# Substitutions at an antibody's interface with PurS

The starting design was an antibody Fv, a pair of heavy-chain and light-chain variable domains, modelled against PurS, a subunit of phosphoribosylformylglycinamidine synthase from Bdellovibrionota. All structures and changes in binding described here were predicted, not measured.

Target: MKVGVRVMPKKDVLDSQGRAVEKTLKHHGKQLLGCRVGKFIELEIDAKDKEEALRKAQEITEFVLYNPLIESYELELQE

Starting design: VH: QVQLVQSGAEVKKPGASVKVSCKAFGYTFTDHAMHWVRQAPGQGLEWVGWIGPDGVNTNYAQKFQGRVTMTRDTSISTAYMELSRLRSDDTAVYYCARALGNLQALDIWGQGTMVTVSS VL: DIQMTQSPSSVSASVGDRVTIACRASESISKHLNWYQQRPGKAPQLLIYAASYLQSGVPSRFSGSGSGTDFTLTINSLQPEDFATYYCQQYKKAPVTFGGGTKLEIK

Predicted starting complex, target first:
Amino acid sequence: MKVGVRVMPKKDVLDSQGRAVEKTLKHHGKQLLGCRVGKFIELEIDAKDKEEALRKAQEITEFVLYNPLIESYELELQE
Amino acid sequence: QVQLVQSGAEVKKPGASVKVSCKAFGYTFTDHAMHWVRQAPGQGLEWVGWIGPDGVNTNYAQKFQGRVTMTRDTSISTAYMELSRLRSDDTAVYYCARALGNLQALDIWGQGTMVTVSS
Amino acid sequence: DIQMTQSPSSVSASVGDRVTIACRASESISKHLNWYQQRPGKAPQLLIYAASYLQSGVPSRFSGSGSGTDFTLTINSLQPEDFATYYCQQYKKAPVTFGGGTKLEIK
Repeated sequence: MKVGVRVMPKKDVLDSQGRAVEKTLKHHGKQLLGCRVGKFIELEIDAKDKEEALRKAQEITEFVLYNPLIESYELELQE
Repeated sequence: QVQLVQSGAEVKKPGASVKVSCKAFGYTFTDHAMHWVRQAPGQGLEWVGWIGPDGVNTNYAQKFQGRVTMTRDTSISTAYMELSRLRSDDTAVYYCARALGNLQALDIWGQGTMVTVSS
Repeated sequence: DIQMTQSPSSVSASVGDRVTIACRASESISKHLNWYQQRPGKAPQLLIYAASYLQSGVPSRFSGSGSGTDFTLTINSLQPEDFATYYCQQYKKAPVTFGGGTKLEIK
């Protein structure tokens, strides 16, 4: 089963990559209200059902996939 | 061999500033955040702050906000912590410590730099 | 800020004893907790990361457990070199905070 891990900077953390993208877009006349840059990690997990897949994905994510000081994550089961 | 080597002990007057250096050896400096932790004589560990791998993101403990600046120079693999408006209760050993990836586990510590603030 | 409370603040024990040290967080930190050992006059050293993972080179008599708010460091069969001060540290939320320390002394 595939589980997606969507990792985003916390709202109160400086997102230099998102700021750089936003600045470039605004400088070239593209209107937007904001830009935030994260990462998406796709996990292939050997699991018997959706609940086991999500539990295993959470364990892997909590271990090493994000920096909890500056990032948050959401799991998304992929079909 | 992975290690962090800090600048030598400093003796300062109240109101002065100190800048402690921390030179990294044996690893890719830009892959790791650097934390700064202090320990007053006979006391526990106190987090001062950290600087991200790219040198852009910093976060400081509230009690140091406005008095501490953390920087890094990737060309010489060196991190710095500068503390201004020193007080006698800033007397402590100051450690730099490398973060182990996203775990923020401090797996390599410098030897410590004693900063003494005396009137 | 997340407050970390260690207990006991000190413990006296003999070589060969089993010792447990508790660390409690003021709010859930999941498994975002590390343990350090500090010998007198030395920098701290990482023992346990992510609540239960043993750092390379650390003897297997050390173990960590817990999740949420309650965590334990256990030392089985104390050795002379284990007499030191132990600190827990959370990294769930800035500012990073340490426990007050537990001094393990020879009886």

Residues are numbered sequentially along each chain, not by an antibody convention. The Fv sat mainly on the target's helical Glu62 and Phe63 and the following loop, through Ile70. Light-chain Ser30 and His32 hydrogen-bonded to Glu62, while light-chain Tyr49, Ala50 and Tyr53 joined heavy-chain Leu103 around Phe63.

Along the target loop, heavy-chain Asn102 hydrogen-bonded to the Val64 backbone, light-chain Tyr91 met Pro68, light-chain Val96 and heavy-chain Gln104 shared Leu69, and heavy-chain Trp50 rested on Ile70. Heavy-chain Val56 and Asn57 reached a second target loop at Leu14.

## Light-chain K93N

Let's talk about light-chain K93N. It didn't change predicted binding to the target. In CDR-L3, Lys93 had only grazed target Leu69, whereas asparagine made a hydrogen bond to target Lys10. Such a bond may do little more than replace bonds to water. The starting sequence remained the working design.

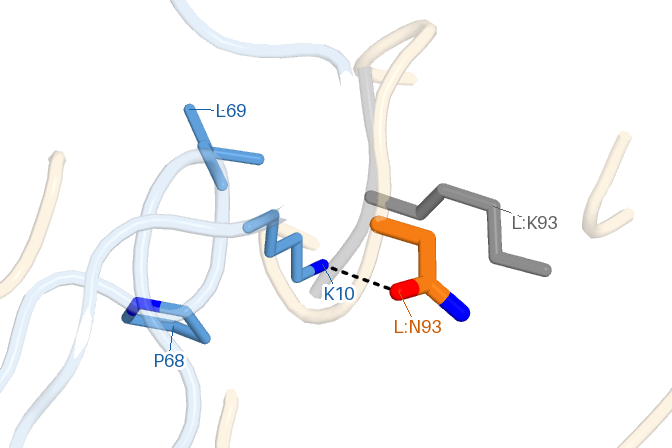
Light-chain K93N near target Lys10, Pro68 and Leu69, with the old side chain in gray, the new one in orange and target residues in blue. In every panel, a dashed line is a polar contact in that particular model; the description keeps to bonds found in a majority of the models.

## Light-chain K31F/Y53R

Predicted affinity for the target after light-chain K31F/Y53R: reduced. Lys31 in CDR-L1 had made no lasting contact, while Tyr53 in CDR-L2 had leaned on target Phe63. The mutant could not be placed reliably on the target. Exchanging an aromatic ring for a charge beside phenylalanine is a plausible cause, although the substitutions were not tested separately.

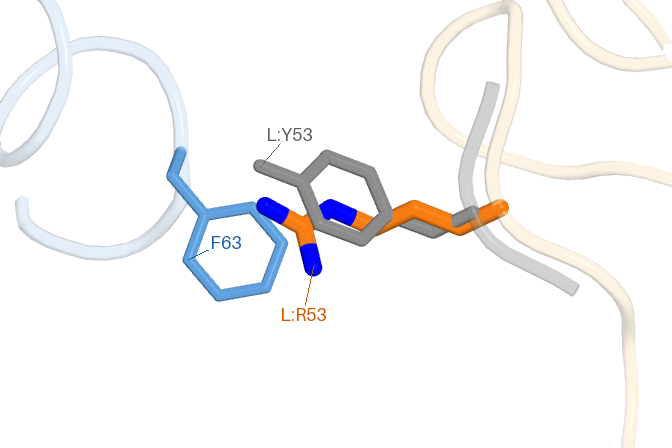
Light-chain Y53R beside target Phe63.

## Light-chain K31F/A94L

Light-chain K31F/A94L was binding-neutral in the prediction. Phe31 reached target Glu62 and Phe63, which the lysine had not engaged, and Leu94 in CDR-L3 settled against target Leu69, which alanine had only brushed. The added contact brought no evident benefit, and the pair was not kept. Its tolerance of Phe31 did point toward Arg53 as the previous mutant's problem.

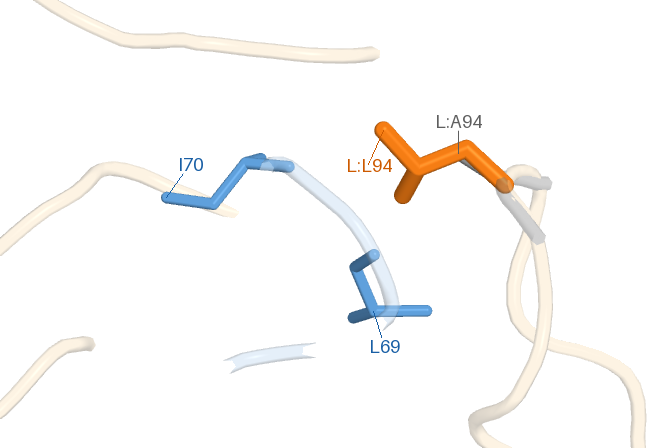
Light-chain A94L beside target Leu69 and Ile70.

## Light-chain S30G

Under light-chain S30G, computed binding to the target was essentially unaffected. Glycine has no hydroxyl, so this CDR-L1 position lost its hydrogen bond to target Glu62 and gained nothing in its place. The bond appeared dispensable, perhaps because light-chain His32 also served that glutamate. The working design kept its serine.

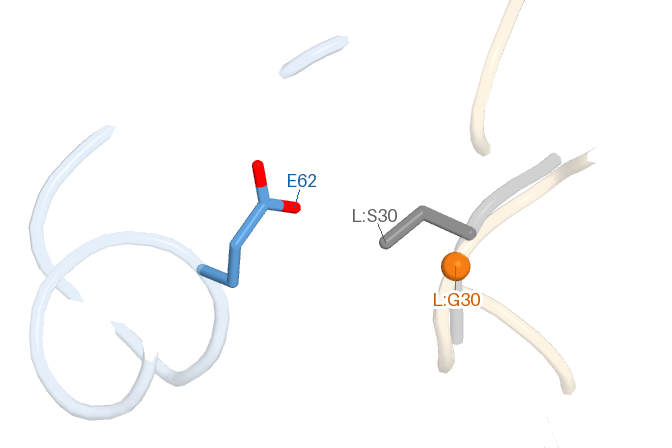
Light-chain S30G beside target Glu62.

## Light-chain V96W

For the light-chain V96W mutant, predicted affinity fell relative to the working design. Val96 in CDR-L3 had made a compact hydrophobic contact with target Leu69, and with tryptophan no dependable bound arrangement emerged. The indole ring was probably too bulky for the space, even though it offered plenty of nonpolar surface.

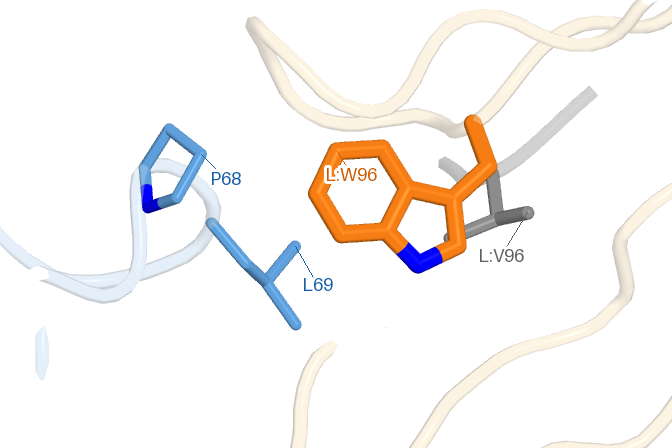
Light-chain V96W beside target Pro68 and Leu69.

## Light-chain Y49I/A50V

Modelled binding after light-chain Y49I/A50V was on par with that of the working design. Framework position 49 and CDR-L2 position 50 both lay against target Phe63 before and after the change. This side of the ring seemed to accept different nonpolar shapes, but neither substitution was carried forward.

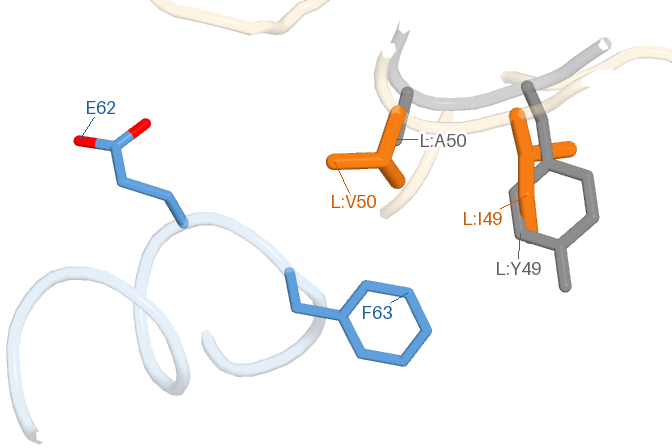
Light-chain Y49I/A50V near target Glu62 and Phe63.

## Light-chain K93L

Let's turn to light-chain K93L. It made no real difference to predicted binding. Lysine had skimmed target Leu69, and leucine did no more than skim Leu69 and Lys10. With lysine, asparagine and leucine all faring alike, position 93 looked too peripheral for its chemistry to matter much.

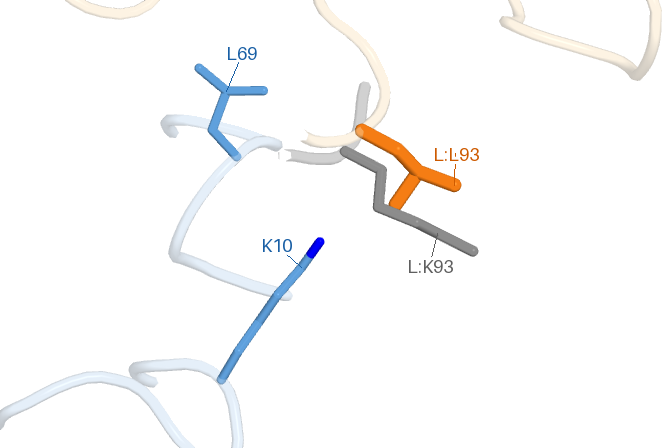
Light-chain K93L near target Lys10 and Leu69.

## Light-chain S30H/H32Y

Expected affinity after light-chain S30H/H32Y: lower. Both original CDR-L1 residues had hydrogen-bonded to target Glu62, and His32 had also hydrogen-bonded to Tyr66 and nestled against Glu62, Tyr66 and Pro68. The mutant's placement was too uncertain to read new contacts. Since Ser30 had been expendable, losing His32 is the likelier explanation, though a bulkier residue at position 30 could also have interfered.

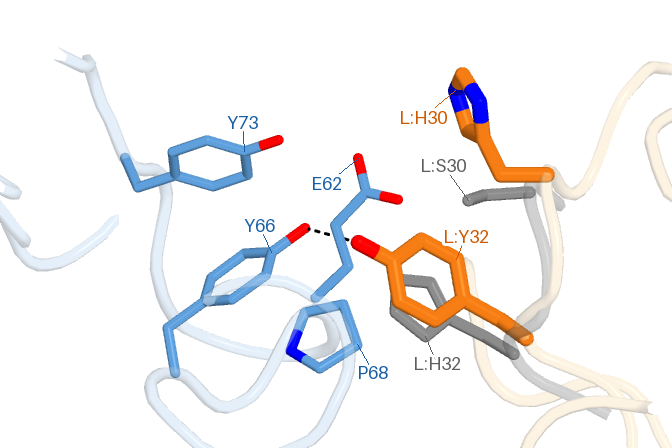
Light-chain S30H/H32Y near target Glu62, Tyr66, Pro68 and Tyr73.

## Heavy-chain N102V/light-chain Y91V

Heavy-chain N102V/light-chain Y91V was a predicted loss for binding. Asn102 in CDR-H3 had bonded to the backbone of target Val64 and lain against Tyr66 and Asn67, while Tyr91 in CDR-L3 had covered target Pro68. No convincing complex was obtained. Valine offers neither a side-chain hydrogen bond nor a flat ring to set against proline, so either substitution could have been responsible.

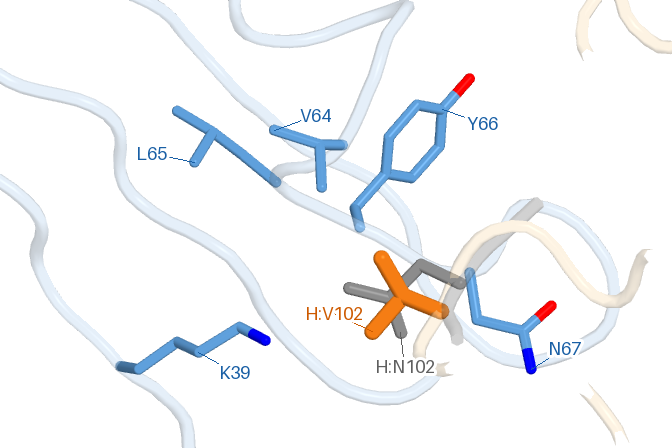
Heavy-chain N102V near target Lys39 and the loop from Val64 to Asn67.

## Light-chain Y53R/Y91R

Under light-chain Y53R/Y91R, modelled binding to the target was worse. The tyrosines had rested on target Phe63 and Pro68, respectively, and the mutant had no well-defined position on the target. Both partners are nonpolar and would probably repay little of the cost of pulling arginine out of water. Arg53 had now appeared in two poorer mutants, though never alone.

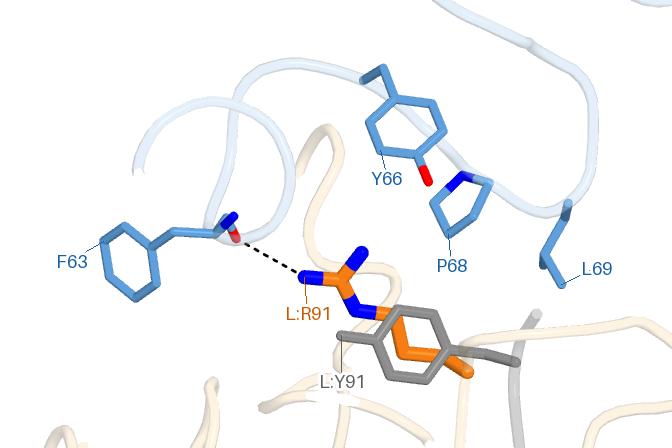
Light-chain Y91R near target Phe63, Tyr66, Pro68 and Leu69.

## Heavy-chain N57W/light-chain K92V

For the heavy-chain N57W/light-chain K92V mutant, computed affinity dropped below that of the working design. Asn57 in CDR-H2 had touched target Leu14 and hydrogen-bonded to its backbone. Lys92 in CDR-L3 had made only glancing contact with target Lys10, Tyr66, Pro68 and Leu69. The new contacts could not be established, leaving both tryptophan's bulk and valine's branched shape as possible causes.

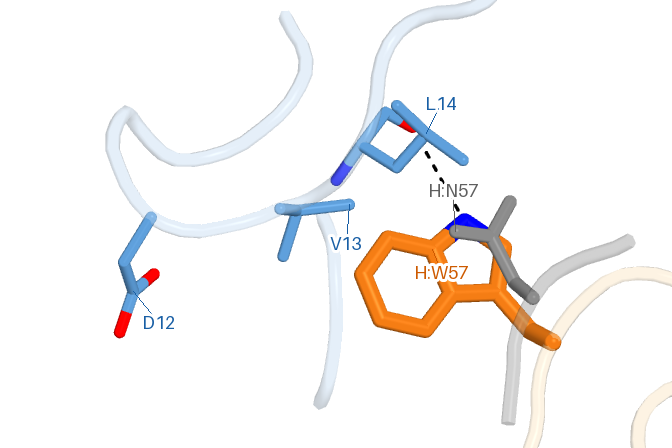
Heavy-chain N57W near target Asp12, Val13 and Leu14.

## Heavy-chain N57M

Predicted binding after heavy-chain N57M roughly matched that of the working design. Methionine gave up the hydrogen bond to the target's Leu14 backbone but spread across Val13, Leu14 and Ile70. The flexible chain's extra hydrophobic contact may have offset the lost bond. Asn57 stayed in place.

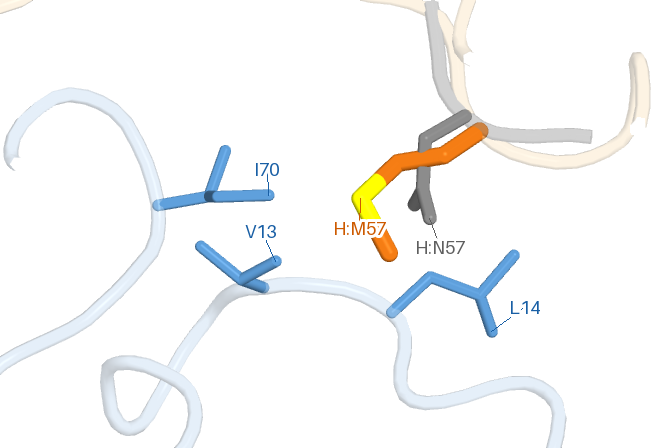
Heavy-chain N57M near target Val13, Leu14 and Ile70.

## Heavy-chain N102D/light-chain V96A

Let's look at heavy-chain N102D/light-chain V96A. It hurt predicted binding, and no trustworthy bound structure resulted. Aspartate resembles asparagine in shape but is charged and lacks its hydrogen-bond donor, which may have cost the bond to the target's Val64 backbone. Alanine would also offer target Leu69 less surface than valine had. The two effects could not be separated.

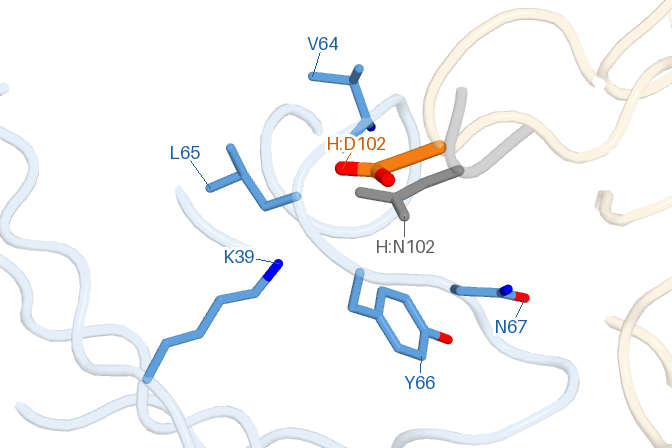
Heavy-chain N102D near target Lys39 and the loop from Val64 to Asn67.

## Light-chain K92H

Predicted affinity for the target after light-chain K92H: improved. Like the lysine, histidine only brushed target Lys10, Pro68 and Leu69, and it lost the faint contact with Tyr66. These contacts do not explain the gain. A compact, mostly neutral side chain might sit more comfortably near target Lys10 than another positive charge, but that is conjecture. His92 became part of the working design.

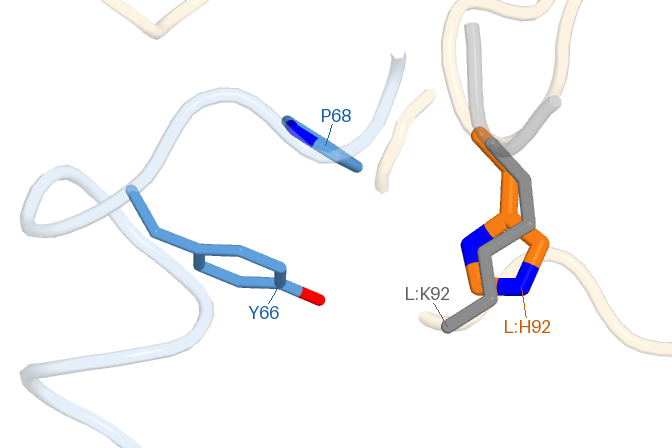
Light-chain K92H near target Tyr66 and Pro68.

## Heavy-chain N57F/light-chain H92V

Heavy-chain N57F/light-chain H92V was a large loss for predicted binding. It removed both Asn57's bond to the target's Leu14 backbone and the newly adopted, lightly touching His92, and the complex could not be modelled with confidence. An aromatic residue at heavy-chain 57 had again fared badly alongside valine at light-chain 92. Because methionine had managed without the bond, a rigid ring or the change at 92 seemed the likelier cause.

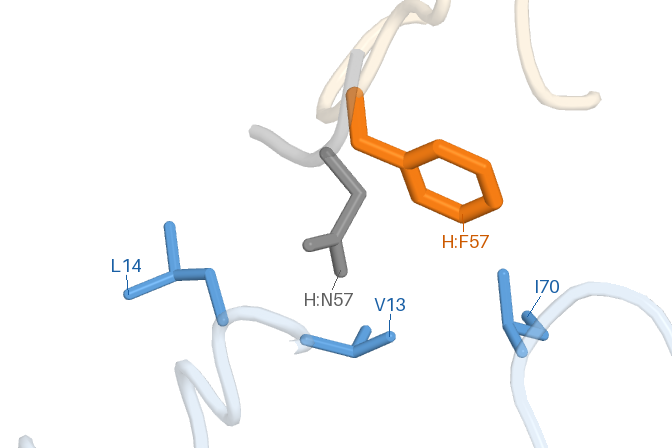
Heavy-chain N57F near target Val13, Leu14 and Ile70.

## Heavy-chain G52S/light-chain H92K

Under heavy-chain G52S/light-chain H92K, computed binding was worse. Position 52 in CDR-H2 made no persistent target contact as glycine or serine. The restored Lys92 went beyond histidine's faint contacts to form a salt bridge with target Glu62, and heavy-chain Trp50 gained contact with target Leu69.

However, light-chain His32 lost its hydrogen bond to the Glu62 backbone and its packing against target Tyr66, which may have outweighed those gains. The result agreed with the earlier preference for His92, although Ser52 could have contributed.

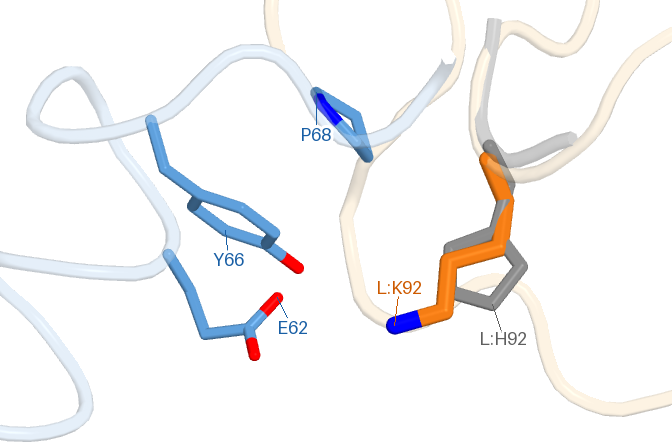
Light-chain H92K near target Glu62, Tyr66 and Pro68.

## Heavy-chain V56Q/Q104W

For the heavy-chain V56Q/Q104W mutant, predicted affinity fell far below that of the working design. Val56 in CDR-H2 had pressed against target Leu14, and Gln104 in CDR-H3 against target Asn67 and Leu69. Where the replacements would sit remained unresolved. A polar amide may have suited Leu14 poorly, tryptophan may have crowded the target loop, or both.

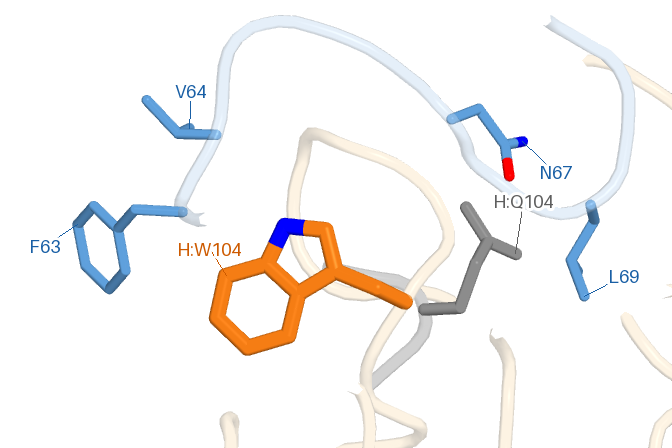
Heavy-chain Q104W near target Phe63, Val64, Asn67 and Leu69.

## Heavy-chain L100D/light-chain A94F

Predicted binding after heavy-chain L100D/light-chain A94F was far better than that of the working design. Where Ala94 had scarcely reached target Leu69, phenylalanine lay against both Leu69 and Ile70. Position 100 in CDR-H3 had no stable target contact before or after.

Broader coverage of this hydrophobic patch is an appealing explanation, since Leu94 in the earlier neutral pair had reached only Leu69. Still, Asp100 could have acted indirectly, through loop shape or charge, so neither substitution can take sole credit. Both were kept.

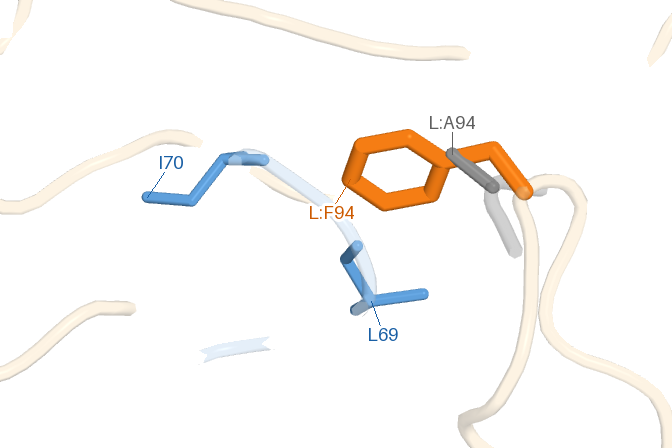
Light-chain A94F beside target Leu69 and Ile70.

## Heavy-chain L100D with light-chain K92H/A94F

The best design overall combined heavy-chain L100D with light-chain K92H/A94F. It was predicted to bind far better than the starting design, with moderate confidence in the modelled interface.

Final design: VH: QVQLVQSGAEVKKPGASVKVSCKAFGYTFTDHAMHWVRQAPGQGLEWVGWIGPDGVNTNYAQKFQGRVTMTRDTSISTAYMELSRLRSDDTAVYYCARADGNLQALDIWGQGTMVTVSS VL: DIQMTQSPSSVSASVGDRVTIACRASESISKHLNWYQQRPGKAPQLLIYAASYLQSGVPSRFSGSGSGTDFTLTINSLQPEDFATYYCQQYHKFPVTFGGGTKLEIK

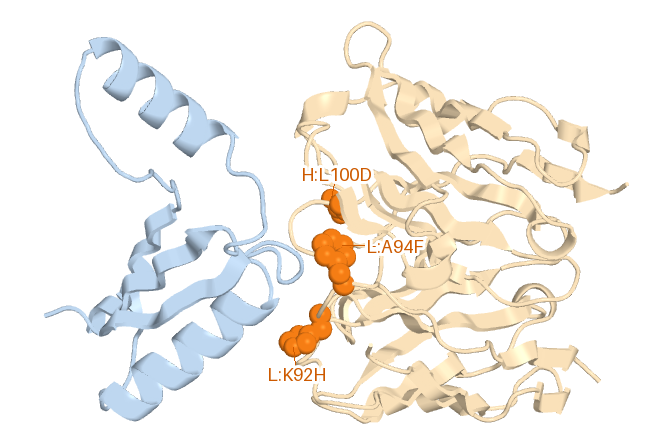
The whole final complex, with the target in pale blue, the binder in pale orange, and heavy-chain L100D and light-chain K92H/A94F as orange spheres.

## What PurS wants from a binder

The predictions favored nonpolar cover for the target's hydrophobic residues. That meant aromatic rings at light-chain 53 for Phe63, light-chain 91 for Pro68 and heavy-chain 50 for Ile70, with compact valines at light-chain 96 for Leu69 and heavy-chain 56 for Leu14. The favored polar residues were light-chain His32 at Glu62, heavy-chain Asn102 at the Val64 backbone and heavy-chain Gln104 beside Asn67. Most of these preferences rested on paired substitutions or retained contacts.

The predicted gains came at positions that had started with little or no contact: histidine at light-chain 92, and phenylalanine at light-chain 94 together with aspartate at heavy-chain 100. Light-chain 30, 31, 49, 50 and 93 tolerated some change without benefit, as did heavy-chain 57 with methionine.

The predictions argued against tryptophan at light-chain 96 and, less directly, against arginine beside target Phe63 or Pro68, large rings at heavy-chain 57 or 104, valine at light-chain 92, and replacing light-chain His32 or heavy-chain Asn102. A new hydrogen bond or salt bridge did not guarantee an improvement. The favored design preserved the central contacts and extended its hydrophobic reach over target Leu69 and Ile70.